Client: The target is a hotdog fold thioesterase from Actinomycetota: MDNEELLRIYHDRGEGALDKKMGIKIILAEPGRMIGTMPVEGNTQPMGILHGGASVVLAETLGSFGTWIHAGADRKVVGIEINATHHKAATSGLITGTATAISLGKTLCSWDIVLTNEQGERTCTARLTCLILAER

The starting minibinder is: MRESDEDRRRRERLREQIYDLAIELARVVYRSTGDAEEKHREVSRDMAKVRRYIRRGQLEEAIEELERAIREYRRRRR

A model of the two together, with the target as the first chain:
């Protein structure tokens, strides 16, 4: 299954029901590189700035889908650890996430994820580890 | 048989440029009018062509397509 079909399945199936609610979209999927977007609007905490957890969800989606592309369509992938540091508040506009693979193994994948605002400023840095489950 | 180191480094530089331009395209489209789903459909349409060029190894064509699309959306700014 090629990456275009995988992107179509991601957007059509509602696998990211949370992703859909949040407006998360993947715009480029390459081996070891994932790029996606999320609006600040609709994803704010009570004071009107982007919820830190929303940034974490975008990071999780990018690394998990990137791991799935690496592992193959018939494999199951689960995130097992994520951490994030929030550097800058975002109040409006589009957040862009870029995931770059640190390691793509048979069982474990790790990703470095950087989120940026519309001015290209880093708002969040995350690291995600995914487990590729045994075939069956 | 194997791609030279210089050829590989050149292709990597072109891919990084594509990634930067894809982000810029999304930003420019997001500033246009329309709701989030319309904006996503527009980005997806432009990116489908770009991804096709990438798959064919036509990285310079992918860059040209991204630059063209960005110029078009910038011309539409309100």
């Amino acid at each position: 299954m090629d990456n275009e079909e995988l992107l179509r399945i991601y957007h059509d199936r509602g696998e990211g029901a949370l992703d859909k609610k949040m407006g998360i979209k993947i715009i480029l999927a390459e081996p070891g590189r994932m790029i996606g977007t999320m609006p600040v609007e609709g994803n704010t905490q009570p004071m009107g700035i982007l919820h830190g957890g929303a940034s974490v969800v975008l990071a999780e989606t990018l690394g998990s889908f990137g791991t799935w592309i690496h592992a193959g369509a018939d494999r199951k992938v689960v995130g097992i650890e994520i951490n994030a540091t929030h550097h800058k508040a975002a109040t409006s506009g589009l957040i862009t996430g870029t995931a770059t693979a640190i390691s793509l193994g048979k069982t474990l994948c790790s990703w470095d994820i950087v989120l940026t605002n519309e001015q290209g400023e880093r708002t969040c840095t995350a690291r995600l580890t995914c487990l590729i489950l045994a075939e069956r | 048989m194997r791609e030279s180191d210089e050829d590989r480094r050149r292709r990597e530089r072109l891919r990084e440029q594509i990634y930067d331009l894809a982000i810029e395209l999304a930003r420019v489209v997001y500033r246009s009018t329309g709701d989030a789903e319309e904006k996503h459909r527009e980005v997806s349409r432009d990116m489908a062509k770009v991804r096709r060029y990438i798959r064919r190894g036509q990285l310079e064509e992918a860059i040209e397509e991204l630059e063209r699309a960005i110029r078009e959306y910038r011309r539409r700014r309100r």

Consultant: Every structure and outcome here is computed, and none comes from measurement.

Client: How would binding shift if the binder took on R51→M?

Consultant: It would probably strengthen greatly, and this becomes the reference. On the binder's second helix, arginine forms a salt bridge with target E4 and a hydrogen bond to the I27 backbone. Methionine gives up both, still touches E4 and L7, and adds target L28 and A29. This largely nonpolar patch seems to prefer a greasy side chain.

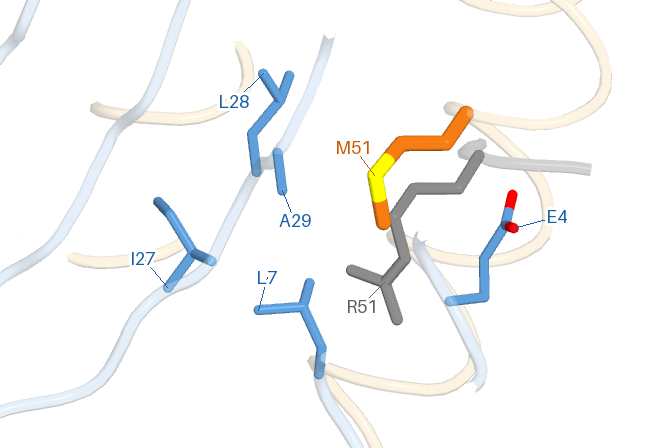
R51→M beside target E4, L7, I27, L28 and A29, with the old side chain gray, the new one orange and target residues blue. These views use one predicted model apiece and draw its polar contacts as dashes; the discussion ignores those that don't recur across predictions.

Client: Identify the impact of I23→L with I54→V.

Consultant: Predicted binding strength decreases, so the reference stays. On the first helix, leucine keeps target T96 and adds I35, but the shorter valine on the second loses target E30. Binder Y30 also leaves target P39. Either substitution could be responsible.

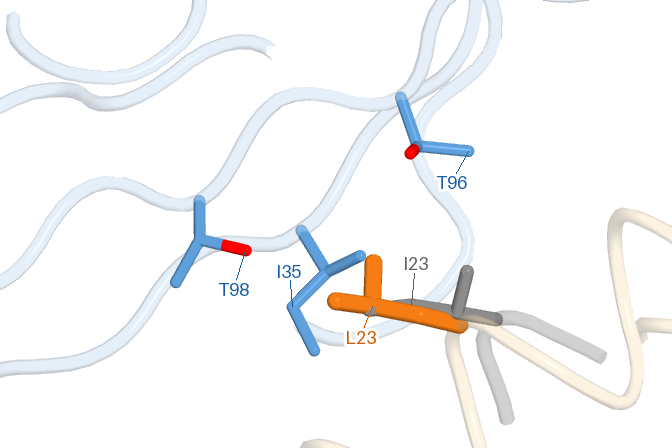
I23→L with target I35, T96 and T98.

Client: Is R27→Q likely to make the binder stickier?

Consultant: Yes, likely stickier, and it joins the reference. Glutamine, on the first helix, still rests against target E118 but lacks arginine's hydrogen bond to the N117 backbone. The contacts don't explain the gain.

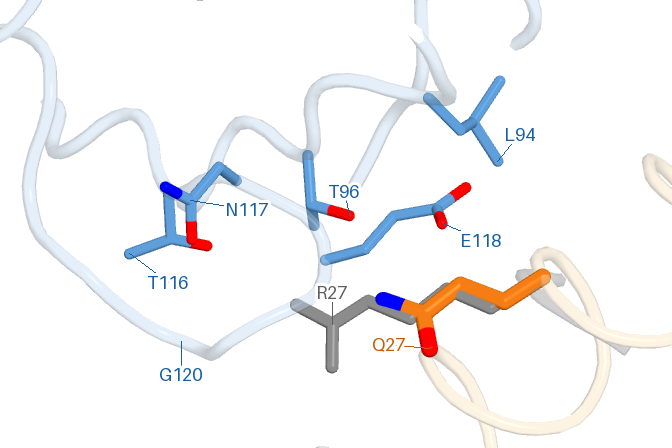
R27→Q near target L94, N117 and E118.

Client: How would binding shift with R15→Y and H40→Y?

Consultant: It would likely weaken, so neither is kept. Y40 preserves histidine's contacts with target H11 and K25 and adds a hydrogen bond to the I26 backbone. On the first helix, however, R15's salt bridge to target E30 disappears, as do binder Y19's contacts with E30. Those losses may outweigh the new bond.

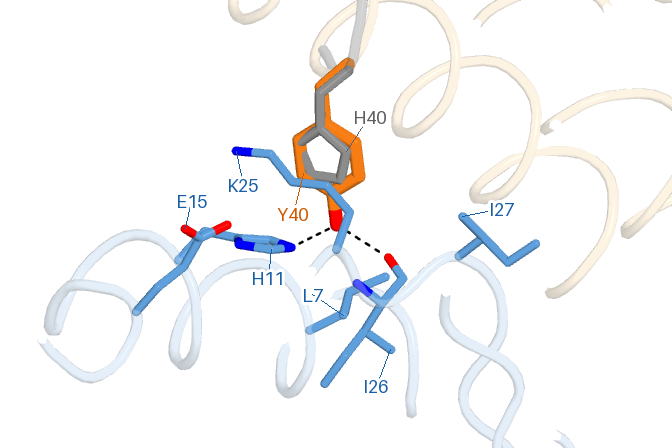
H40→Y among target H11, K25 and I26.

Client: Identify the impact of K39→M with H40→Y.

Consultant: Predicted binding strength increases, and both enter the reference. M39 grazes target K25 and T37, where lysine had no lasting contact. Y40 lies against target H11 and K25, without histidine's hydrogen bond to H11. Nearby, binder A36 meets target G23 and P39, and binder E37 pairs with target K20. Removing a positive charge near K25 may help this end of the second helix settle, though neither substitution is tested alone.

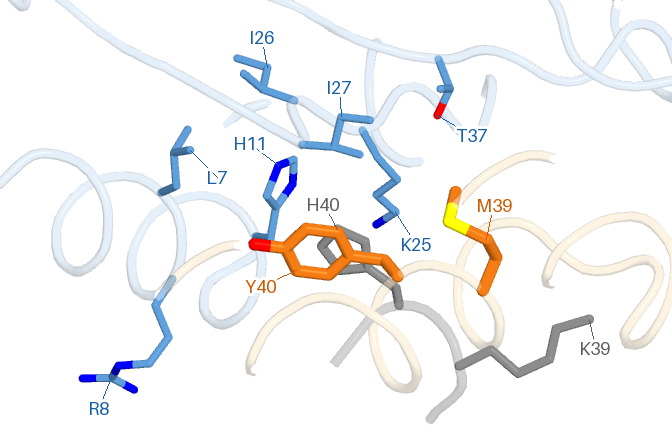
H40→Y and K39→M near target H11, K25 and T37.

Client: Is Y30→E likely to make the binder stickier?

Consultant: No, likely far less sticky, and the reference stands. The tyrosine on the first helix covers target P39, G93 and L94. Glutamate retains only L94 and brings a negative charge close to target E118, so lost packing and repulsion probably both contribute.

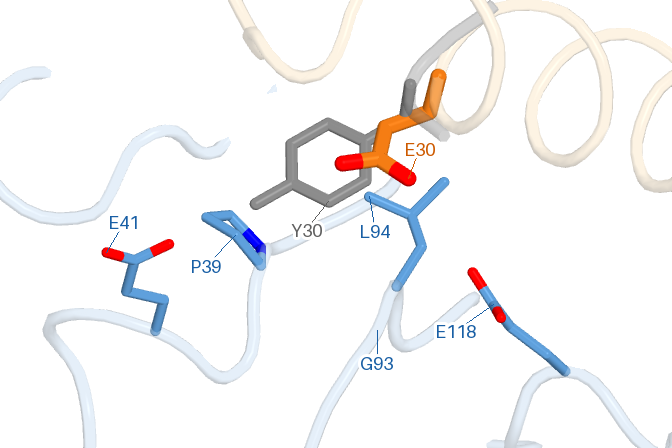
Y30→E with target P39, G93, L94 and E118.

Client: How would binding shift with A26→L and Y30→R?

Consultant: It would likely weaken greatly, so both are dropped. Alanine only brushes target I27, T37 and L94, while leucine presses against them and T96. Arginine forms a salt bridge with target E118 but abandons the tyrosine's patch. Both charges at position 30 accompany large losses, suggesting the ring matters, although L26 may also crowd the interface.

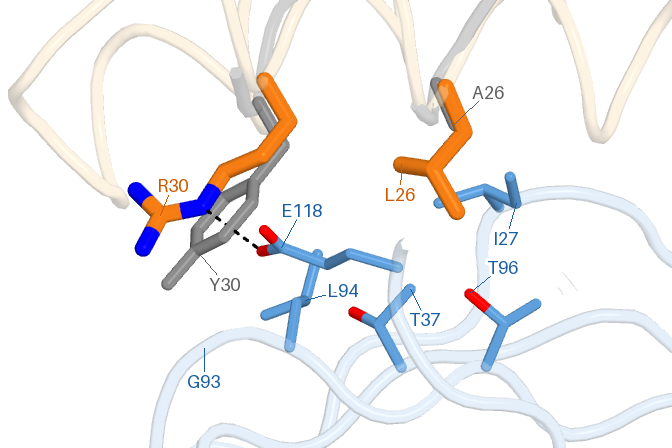
Y30→R and A26→L near target I27, T37, L94 and E118, with the old binder laid onto the new pose.

Client: Identify the impact of G34→E with R52→L.

Consultant: Predicted binding strength decreases, leaving the reference unchanged. Position 34, in the binder's loop, has no stable target contact either way, while leucine on the second helix loses arginine's contact with target E4. That could matter, but so could replacing a flexible glycine in a turn.

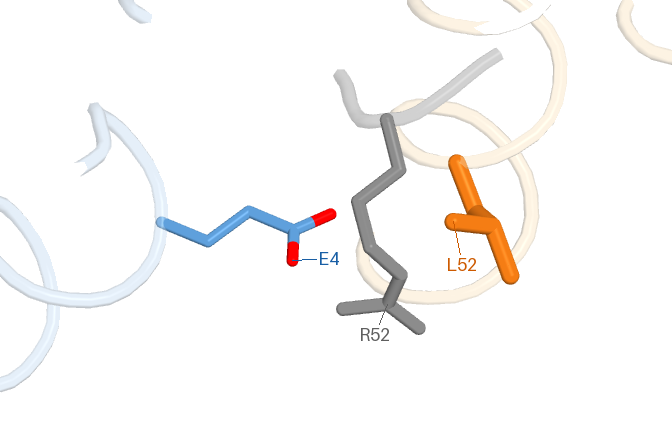
R52→L beside target E4.

Client: Is M51→A likely to make the binder stickier?

Consultant: No, likely less sticky, so methionine stays. Alanine loses the contacts with target E4, L7, L28 and A29. Being nonpolar is apparently not enough without the length to reach them.

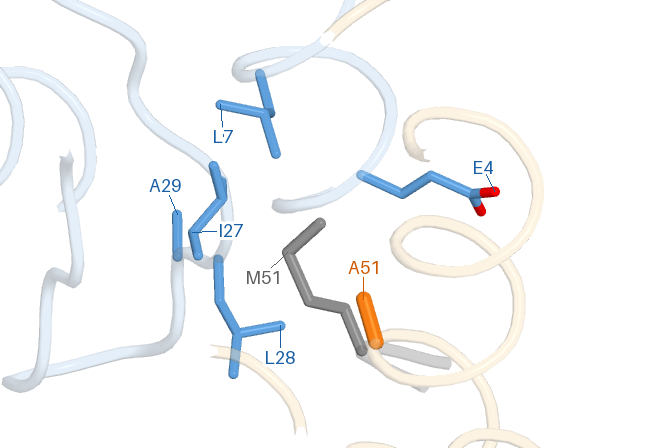
M51→A facing target E4, L7, L28 and A29.

Client: How would binding shift with M51→L?

Consultant: It would likely weaken, and methionine again stays. Leucine only skims target L7 and L28 and misses E4 and A29. Its shorter, branched shape probably fits the patch less well than methionine's flexible chain.

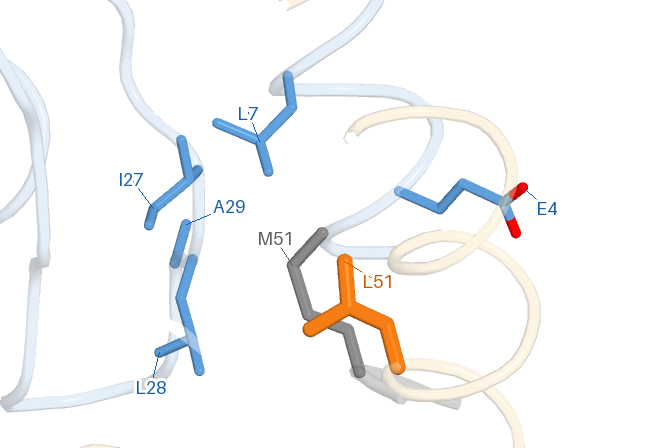
M51→L facing target E4, L7, L28 and A29.

Client: Identify the impact of D46→H with I54→M.

Consultant: Predicted binding strength increases, and the reference takes both. Position 46 has no persistent target contact before or after, and M54 grazes target L28 and E30 much as isoleucine does. Along the same helix, binder V43 gains target I27 and binder M47 gains L28. The benefit may be indirect, but those contacts also appear in poorer designs, so the cause is unclear.

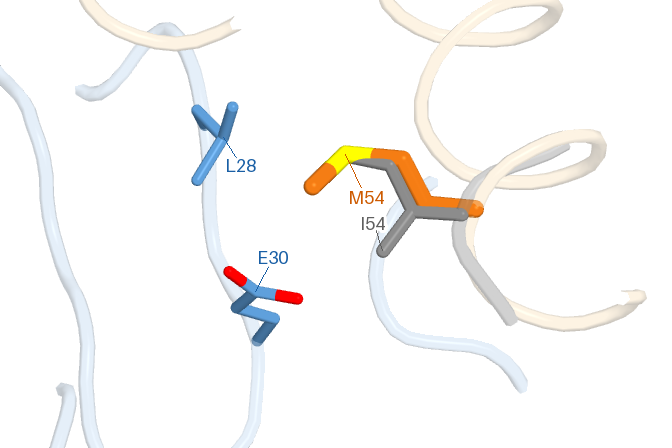
I54→M near target L28 and E30.

Client: Is E16→Q likely to make the binder stickier?

Consultant: No, likely about unchanged, so the reference keeps glutamate. Neutral glutamine loses the salt bridge from the first helix to target R33. That pair seems to contribute little, perhaps because water competes for both charges.

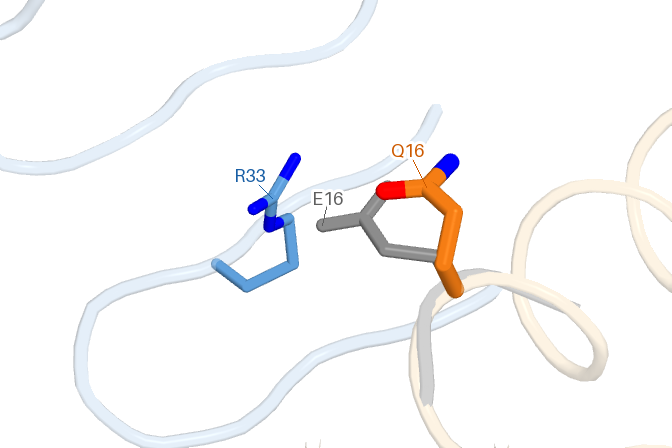
E16→Q beside target R33.

Client: How would binding shift with Q27→L?

Consultant: It would probably not shift much, and glutamine stays. Leucine keeps the contact with target E118 and adds L94, with no clear reward. The site appears to accept either a polar or a greasy uncharged residue.

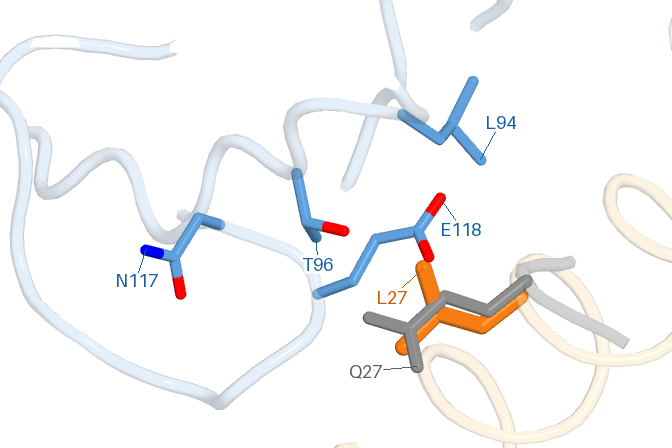
Q27→L near target L94 and E118.

Client: Identify the impact of Y40→F.

Consultant: Predicted binding strength is essentially unaffected, so tyrosine remains. Phenylalanine holds the same contacts with target H11 and K25 and adds I27. The ring appears sufficient without its hydroxyl.

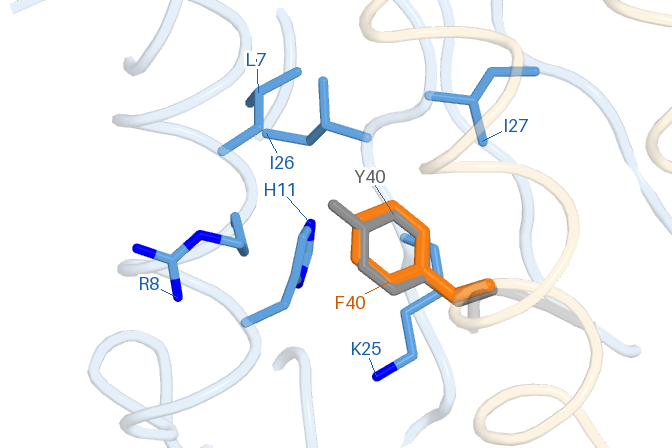
Y40→F among target H11, K25 and I27.

Client: Is Y19→D with R55→E likely to make the binder stickier?

Consultant: No, likely far less sticky, and both are discarded. Y19, on the first helix, spans target L28, E30, R33 and I35 and hydrogen-bonds to E30. Aspartate keeps I35 and forms a salt bridge with R33, but loses the rest. On the second helix, E55 replaces salt bridges to target D2 and E4 with a like charge near D2. Both changes look costly, and their shares can't be separated.

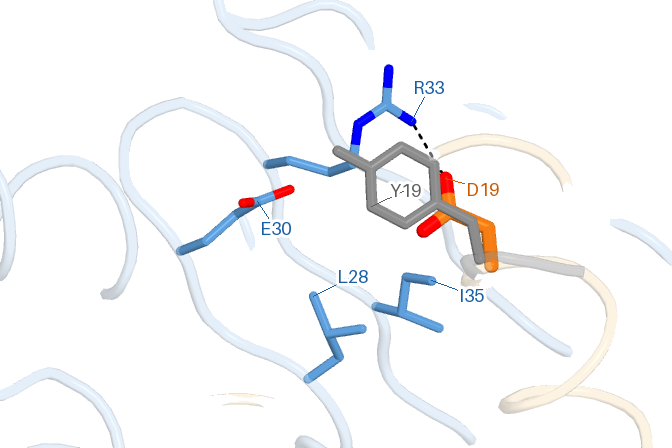
Y19→D with target L28, E30, R33 and I35.

Client: How would binding shift with R52→V?

Consultant: It would probably stay about the same, and the reference keeps arginine. Valine trades a salt bridge with target E4 for a faint touch. That bridge seems dispensable, which casts suspicion on G34→E in the earlier pair, though leucine and valine need not behave alike.

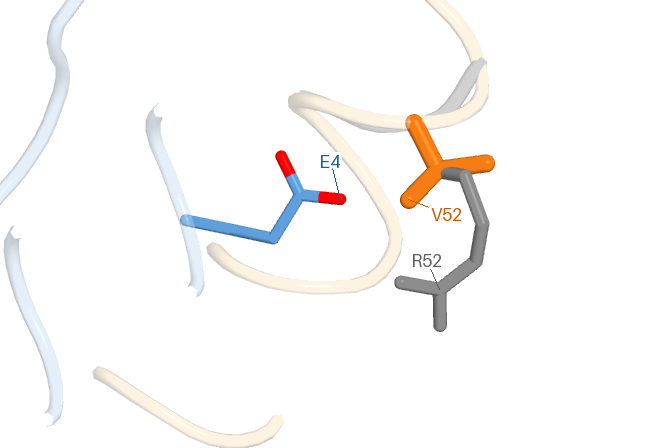
R52→V beside target E4.

Client: Which design is best overall?

Consultant: The one carrying R27→Q, K39→M, H40→Y, D46→H, R51→M and I54→M. It has a confidently modelled interface and is predicted to bind far better than the start: MRESDEDRRRRERLREQIYDLAIELAQVVYRSTGDAEEMYREVSRHMAKVMRYMRRGQLEEAIEELERAIREYRRRRR

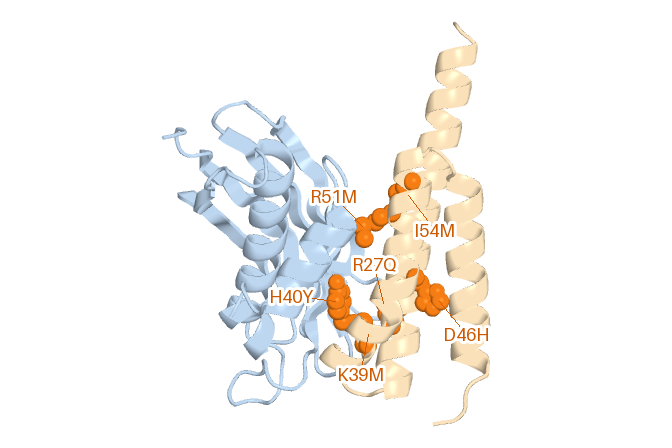
The final complex, with the target pale blue, the binder pale orange and side chains that differ from the start as orange spheres.

Client: What does this target want from a binder?

Consultant: The predictions favor well-fitted packing at a few sites. The clearest are methionine at binder position 51, against target L7, L28 and A29, and tyrosine at 30, over target P39, G93 and L94. Binder Y19 across target L28 and I35, and R55 beside the acidic D2 and E4, also look worth keeping, though they are only tested together. Position 40 takes tyrosine or phenylalanine against target H11 and K25, and 27 does well with glutamine or leucine, while binder V43 and M47 cover target I27 and L28.

The salt bridges from binder E16 and R52 each appear optional. The predictions argue against arginine, alanine or leucine at 51, against swapping the interface tyrosines at 19 and 30 for charged residues, and against placing acidic side chains near target D2 or E118.